Mutating a nanobody against the cell wall assembly regulator SMI1

The surface this nanobody covers is a patchwork of loops, short strands and helices, with aromatic and aliphatic side chains lying among polar and acidic ones. It belongs to the cell wall assembly regulator SMI1 from Flavobacteriales. All structures and outcomes here are computed from models of the interface, and none is measured.

Target sequence: MNNKLTILNQILKEINHPILQIFEESESEKDIENKLGKMKLEINKNLIDLYLWRGGVNGASVYDGTFEYFFSFGSFIDIGSAFSLLLLDRKTLKIYDKKLPFIQSLTGDTVSIDLSSKSSTRGMLLLFSPSLTLSSELMTVYDSIEKWIETIIECYKRNAYKMNSDGTLEIDYQLEKEISLDLNPLSDFWKS

Starting nanobody: QVQLQESGGGLVQAGGSLRLSCAASGSISSFAFNGWYRQAPGKQRELLASILSSGRTNYADSVKDRFTISRDNAKNTVYLQINSLKPEDTAVYYCNSIRKELPGKEDHYWGQGTQVTVSS

Modelled complex:
């Protein structure tokens, strides 16, 4: 996992991606593990490696226009904001349960990781996007965090993702679908 | 193309209420985001309230507890109830909608605005 994060970091630097200026400070591994335990979520090594690499984007920036898209579904948010979203969800819509919504878009779509020890989608990433899926149910989108990072790297390398001069992310949707389907054969979203 | 039309603005005394409407020319059930903004003279446009396709709402701190956003899919209309109005709420109010049919592609639609004027 860490080798892939190093490659991704170099790609983001080479294209001068604006997200590099807005990542929060990383929390300690112990603090992340303690918070996962309090939420009754399974510890996932790749999730911890991700948040040690970068602290995520401030979750509040989704609403003030300073949020930068890392890939098609937004960016991973600071882990404190992800826990707050899950706590709110458990009291309201009850979409996630033991899935941590750690990725958010400006439109409120999310990608969560399944941190249930007894689940058929354990460790997979799941999309919540009623507008894209025409459903209020979660749909598998990446086979793991590691596969998600591999997919992003490949999308940048093959120009499925490019930064426009205005700082927006340009996406070749057909090429993204091809890359994502190839790297994530267990996930349902890209097959449709 | 979707067209949005605001209505319900006007002149109101401080402490009063208005209900703003944003009527869409097409189905709003396909929108990922519906929002209300305002812009006062000489100020930047600010987001006040939003409602997502999930039903989740968000409010700016300045209007929290006074403003309520809702949507009626059968009428293709988004509403903003604005209560306990103050002179500083005087602005042009705009509705915004975002359609998302592909990952990462957001099509933005804006209304022309409706004036709200709050007298002391």
């Amino acid at each position: 996992m860490n080798n892939k994060l190093t490659i991704l970091n170099q790609i983001l630097k080479e294209i001068n991606h604006p997200i590099l200026q807005i990542f929060e400070e990383s929390e300690s591994e112990k603090d992340i593990e303690n918070k996962l335990g309090k939420m009754k979520l399974e510890i996932n090594k790749n999730l911890i490696d991700l948040y040690l690499w970068r602290g995520g984007v401030n979750g509040a920036s989704v609403y003030d226009g300073t949020f930068e898209y890392f890939f098609s579904f937004g960016s991973f948010i600071d882990i404190g904001s992800a826990f707050s979203l899950l706590l709110l969800d458990r009291k309201t819509l009850k979409i996630y349960d033991k899935k941590l919504p750690f990725i958010q878009s400006l439109t409120g779509d999310t990608v969560s990781i399944d941190l249930s020890s007894k689940s058929s989608t354990r460790g997979m990433l799941l999309l919540f996007s009623p507008s894209l899926t025409l459903s209020s149910e979660l749909m598998t989108v990446y086979d793991s965090i590691e596969k998600w990072i591999e997919t992003i790297i490949e999308c940048y390398k093959r120009n499925a993702y490019k930064m426009n001069s205005d700082g927006t992310l340009e996406i070749d949707y057909q090429l993204e679908k091809e890359i994502s389907l190839d790297l994530n054969p267990l996930s349902d979203f890209w097959k449709s | 193309q979707v067209q949005l039309q605001e209505s319900g603005g006007g002149l109101v005394q401080a402490g009063g209420s208005l209900r703003l409407s944003c009527a869409a020319s097409g189905s709003i059930s396909s929108f990922a985001f519906n929002g209300w903004y305002r812009q006062a003279p000489g100020k930047q446009r600010e987001l006040l309230a939003s409602i997502l396709s999930s039903g989740r709402t968000n409010y700016a701190d300045s209007v929290k507890d006074r403003f309520t956003i809702s949507r009626d899919n059968a009428k293709n209309t988004v509403y903003l109830q604005i209560n306990s109005l103050k002179p500083e709420d005087t602005a042009v109010y705009y509705c915004n909608s975002i359609r998302k049919e592909l990952p990462g592609k957001e099509d933005h639609y804006w209304g022309q605005g409706t004036q709200v004027t709050v007298s002391s």

Residues are numbered sequentially along each chain, without an antibody numbering scheme. At the start, the binder's three variable loops, CDR1, CDR2 and CDR3, all meet the target's Thr107. CDR2 also reaches target Tyr63 and Asp89, while CDR3 extends toward Ser72 and Tyr173. Each candidate is made from, and compared with, the best design so far, called the reference.

The first candidate is S30F+N58L, and predicted binding goes up. In CDR1, Ser30 has no steady partner, whereas Phe30 lays its ring against target Pro130 and Leu134. In CDR2, Leu58 rests on target Tyr63, as Asn58 did. Binder Ser53 also gains hydrogen bonds to the backbone of Thr107, though Ser54 and Glu106 give up some packing. Covering a hydrophobic patch plausibly helps, but neither mutation can take the credit alone. Both enter the reference.

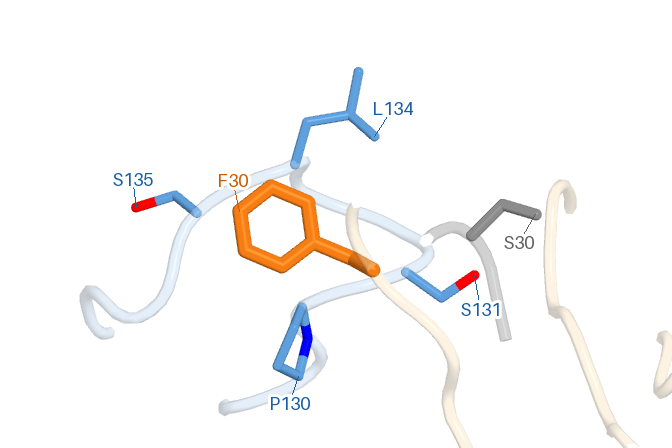
S30F beside target Pro130, Ser131, Leu134 and Ser135, with the old side chain gray, the new one orange and the target's residues blue. Each close-up shows one of several predicted models, with close polar atoms joined by dashes; a bond that most other predictions lack is treated as absent in the text.

Per the model, L102R in CDR3 probably lowers affinity sharply. Leu102 lies against the ring of target Tyr173, and with arginine there the binder has no dependable placement. A charged group may be a poor substitute for leucine's hydrocarbon surface. The reference stands.

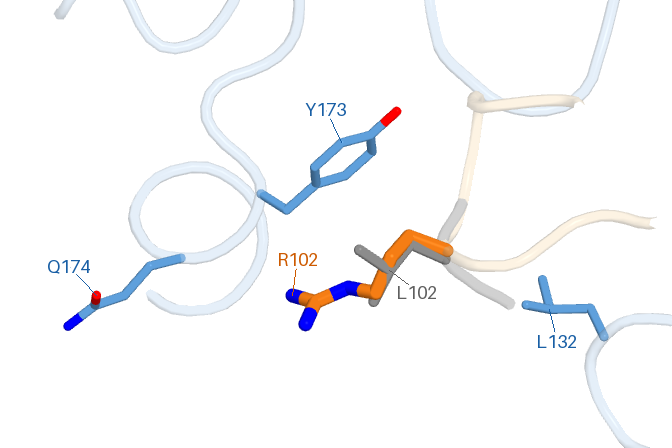
L102R with target Leu132, Tyr173 and Gln174.

Once G104W is made, the binder is predicted to grip far more loosely than the reference does. Gly104 in CDR3 forms a backbone-to-backbone hydrogen bond with target Ser72, and the tryptophan version yields no trustworthy complex. Glycine permits close approaches and backbone angles that a bulky residue may not, and it stays.

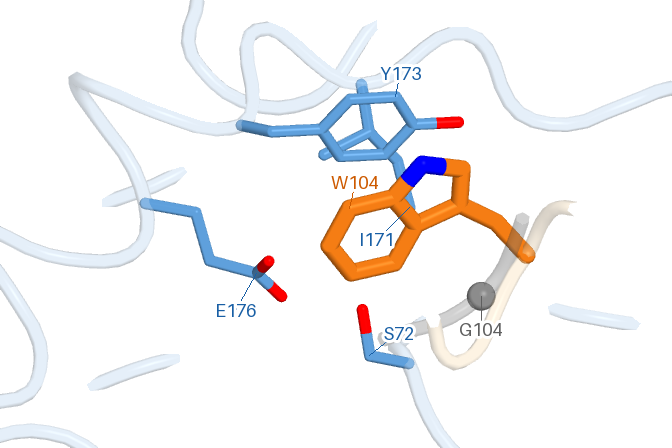
G104W with target Ser72, Ile171, Tyr173 and Glu176.

Should the binder carry A32D, its affinity is expected to fall steeply. Ala32 in CDR1 sets its methyl group against target Thr107, while the aspartate version finds no convincing fit. Forcing a carboxylate into a snug spot probably costs it water without supplying a partner. Alanine is kept.

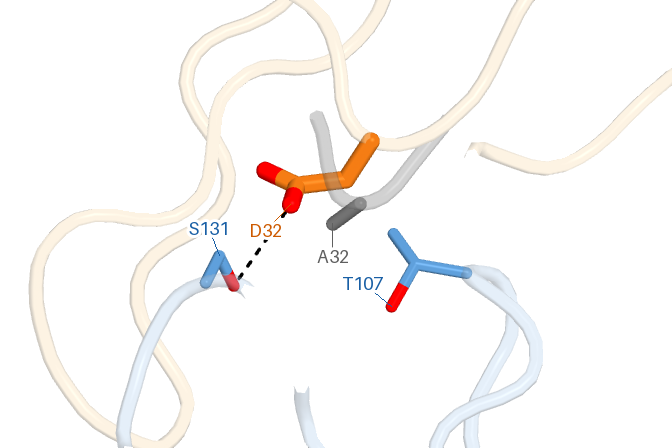
A32D with target Thr107 and Ser131.

I read the prediction for I98R+L102T as a large loss for binding. These CDR3 mutations replace Ile98, which touches target Thr107, and Leu102, which touches Tyr173. The model cannot place the resulting binder reliably. Both swap a hydrophobic side chain for a more polar one, but their effects cannot be separated, and neither is kept.

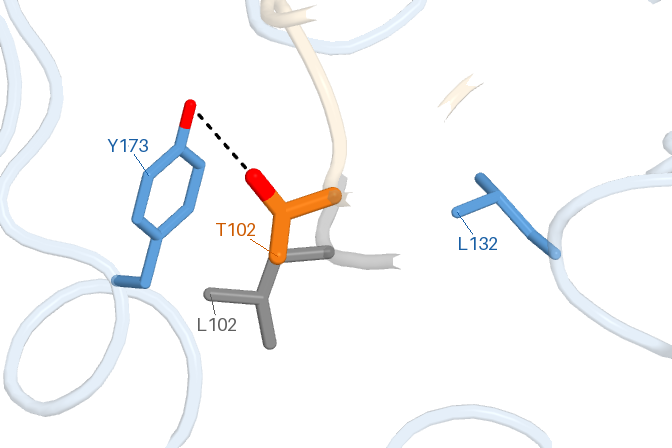
L102T with target Leu132 and Tyr173.

Predicted affinity following K100H decreases greatly. In the reference, Lys100 of CDR3 forms a salt bridge with target Asp109, hydrogen bonds to Ser105 and Thr107, and lies along Leu132, while its backbone bonds to Ser131. With histidine, no clear binding arrangement emerges. Being shorter and mostly uncharged, histidine probably cannot serve the same polar partners, so lysine remains.

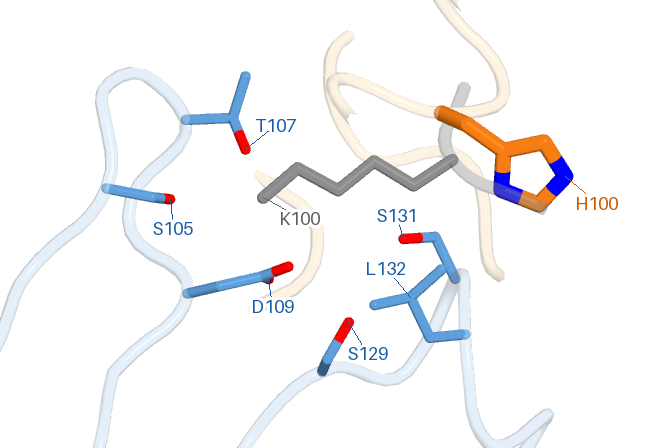
K100H with target Ser105, Thr107, Asp109, Ser129, Ser131 and Leu132.

With L52Y, modelled binding goes a long way down. Leu52 in CDR2 nestles against target Tyr63, Thr107 and Gly108, and the tyrosine version has no reliable position on the target. The likely trouble is a long, rigid ring in a confined space. The mutation is dropped.

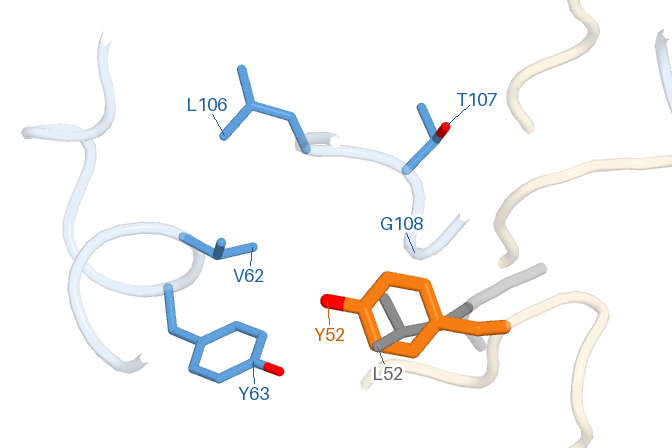
L52Y with target Val62, Tyr63, Leu106, Thr107 and Gly108.

According to the model, E101T probably boosts affinity. Glu101 in CDR3 only grazes target Leu132, and Thr101 does the same. Elsewhere, binder Arg56 loses a hydrogen bond to Tyr63, so the contacts do not explain the gain. Removing a negative charge or altering the loop's preferred shape might matter, but both are guesses. Thr101 joins the reference.

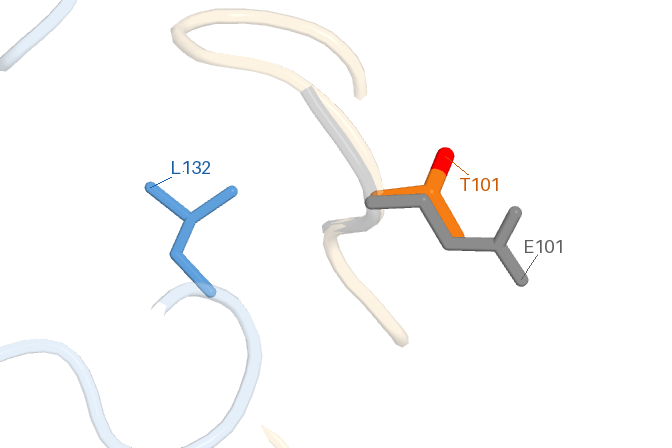
E101T with target Leu132.

When G104W is made on this updated reference, the computed grip loosens. This time the contacts can be read: Trp104 leans on target Ile171 and Tyr173, but the backbone bond to Ser72 is gone. Binder Pro103 loses Trp190, Lys105 loses Tyr173 and Phe30 loses Ser135, although Arg56 gains a salt bridge with Asp89. The new packing apparently fails to repay the disturbance, and glycine stays.

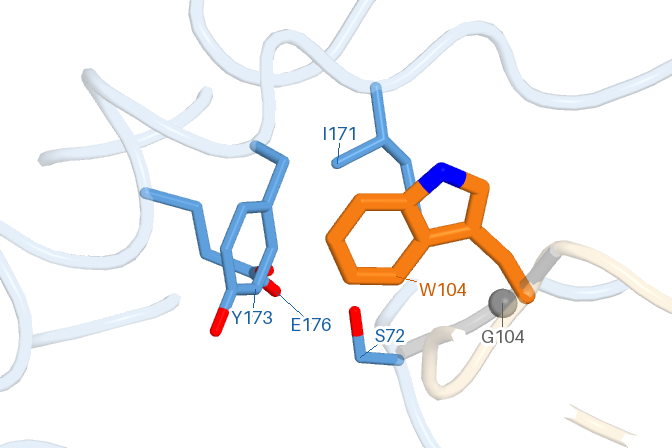
G104W with target Ser72, Ile171, Tyr173 and Glu176.

Should the same reference carry L102R, its predicted affinity falls heavily. Arg102 lies against target Tyr173 just as Leu102 does, so the contacts alone do not account for the drop. Touching the same residue need not be equally favorable, and the charge may be costly here. Leucine is retained.

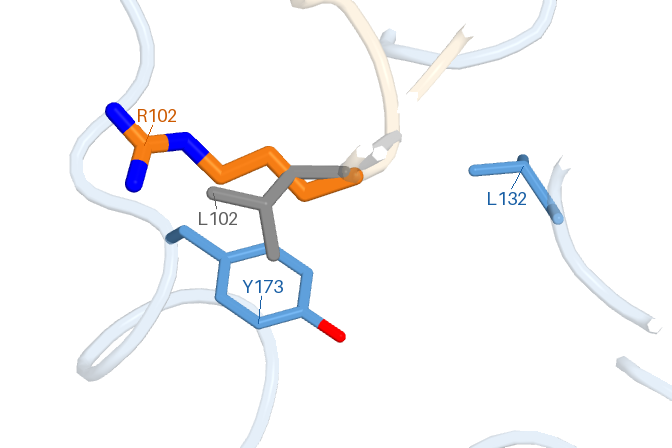
L102R with target Leu132 and Tyr173.

As modelled, G104K is a loss for binding. Lys104 forms a salt bridge with target Glu68, touches Tyr69, Leu169 and Ile171, and bonds to Tyr173 through its backbone. Yet the Ser72 bond disappears, binder Pro103 trades Phe189 and Trp190 for Tyr173, and Lys105 leaves Tyr173. As with tryptophan, a large side chain seems to win contacts by unseating the loop. The reference keeps Gly104.

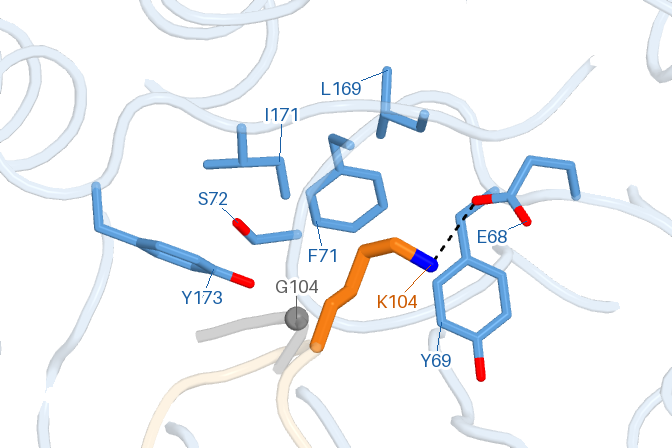
G104K with target Glu68, Tyr69, Phe71, Ser72, Leu169, Ile171 and Tyr173.

Predicted affinity following L52V is roughly maintained. The shorter Val52 still touches target Thr107 but no longer reaches Tyr63 or Gly108. Taken with the tyrosine result, this suggests that the position tolerates a smaller aliphatic residue much better than a large aromatic one. With nothing gained, Leu52 stays.

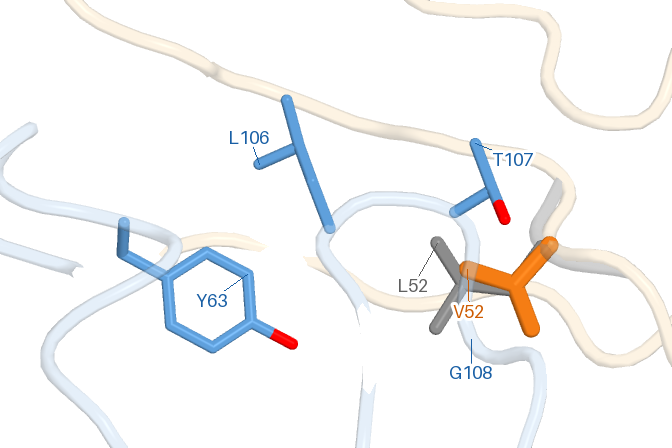
L52V with target Tyr63, Leu106, Thr107 and Gly108.

What happens with F30Y+L102T is that predicted binding goes down. Tyr30 keeps phenylalanine's contacts with target Pro130 and Leu134, loses Ser135, and adds a hydrogen bond from its own backbone to Ser131. Thr102 still meets Tyr173, with less hydrocarbon to offer than leucine. Each mutation brings a hydroxyl toward a hydrophobic contact, and either could be responsible. Neither is carried forward.

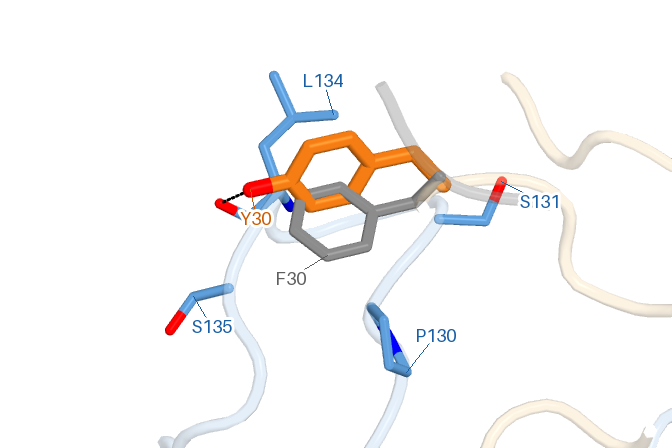
F30Y with target Pro130, Ser131, Leu134 and Ser135.

Per the model, S53Q probably lowers affinity by a wide margin. Ser53 in CDR2 hydrogen bonds to the backbone of target Thr107, Gly108 and Asp109, and to the Asp109 side chain. The glutamine version cannot be positioned with any assurance. Glutamine is polar too, but probably too long for a network built around a short hydroxyl. Serine stays.

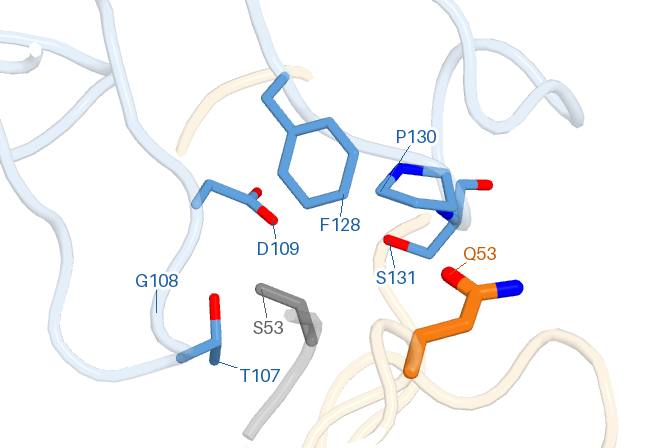
S53Q with target Thr107, Gly108, Asp109, Phe128, Pro130 and Ser131.

Once L58Q is made, the binder is expected to grip more tightly than the reference does. Gln58 preserves leucine's packing against target Tyr63 and adds a hydrogen bond to it. Nearby, binder Arg56 gains a hydrogen bond to Thr92 and contact with Leu93, while Phe30 loses Ser135. Glutamine seems to suit both the ring and the polar side of tyrosine, with a reach the original asparagine may have lacked. Gln58 enters the reference.

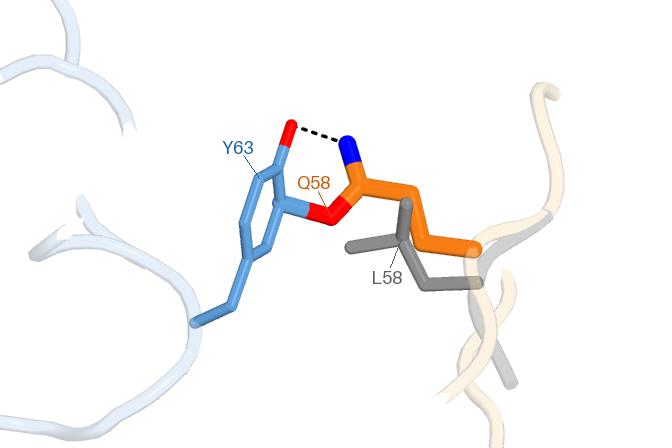
L58Q with target Tyr63.

Should the binder carry L102R+G104W, its computed affinity falls drastically. The pair replaces both the leucine on target Tyr173 and the glycine bonded to Ser72, and the model settles on no credible complex. Each mutation was unfavorable alone, and combining them brings no rescue. The reference is unchanged.

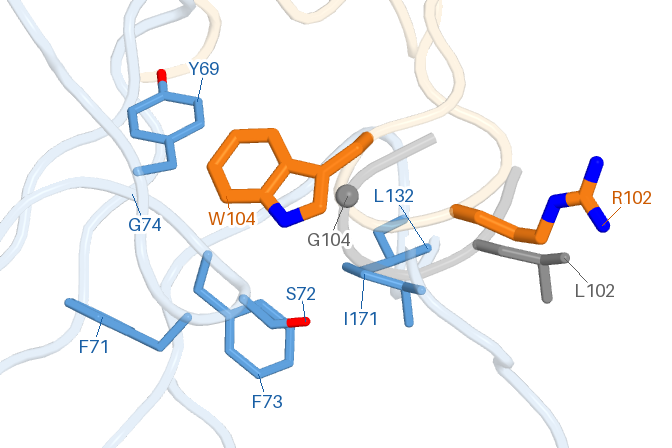
L102R+G104W with target Tyr69, Phe71, Ser72, Phe73, Gly74, Leu132 and Ile171.

The best design overall is the L58Q candidate, which differs from the start by S30F+N58Q+E101T. It is predicted to bind far better than the starting nanobody, although its modelled interface carries only moderate confidence.

Final nanobody: QVQLQESGGGLVQAGGSLRLSCAASGSISFFAFNGWYRQAPGKQRELLASILSSGRTQYADSVKDRFTISRDNAKNTVYLQINSLKPEDTAVYYCNSIRKTLPGKEDHYWGQGTQVTVSS

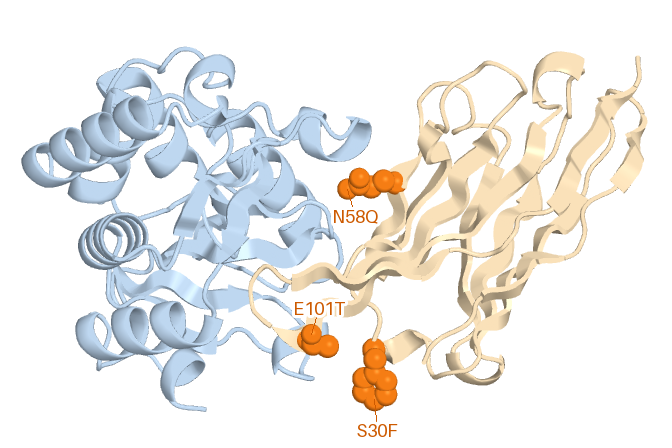
The whole final complex, with the target pale blue, the binder pale orange and the side chains that differ from the start as orange spheres.

The predictions favor a binder that fits closely around the target's stretch from Thr107 to Asp109. On the binder, that means a small uncharged residue such as Ala32, a short hydrogen-bonding Ser53, a long positive Lys100, and leucine or valine at position 52. Phe33 and Ile98 also contact Thr107, though neither was changed on its own. Toward target Tyr173 and Ser72, the predictions favor hydrophobic Leu102 and glycine at 104, with Pro103 seated against Phe73, Phe189 and Trp190.

Around this core, the model prefers Gln58 for packing and hydrogen bonding with target Tyr63, and threonine over glutamate at 101 for reasons that remain unclear. Phe30 covers the hydrophobic patch at Leu134, though its benefit was never isolated. The changes to avoid, by these predictions, are added charge at binder positions 32 and 102, histidine in place of Lys100, and extra bulk at 52, 53 and 104, even where a larger side chain makes new contacts of its own.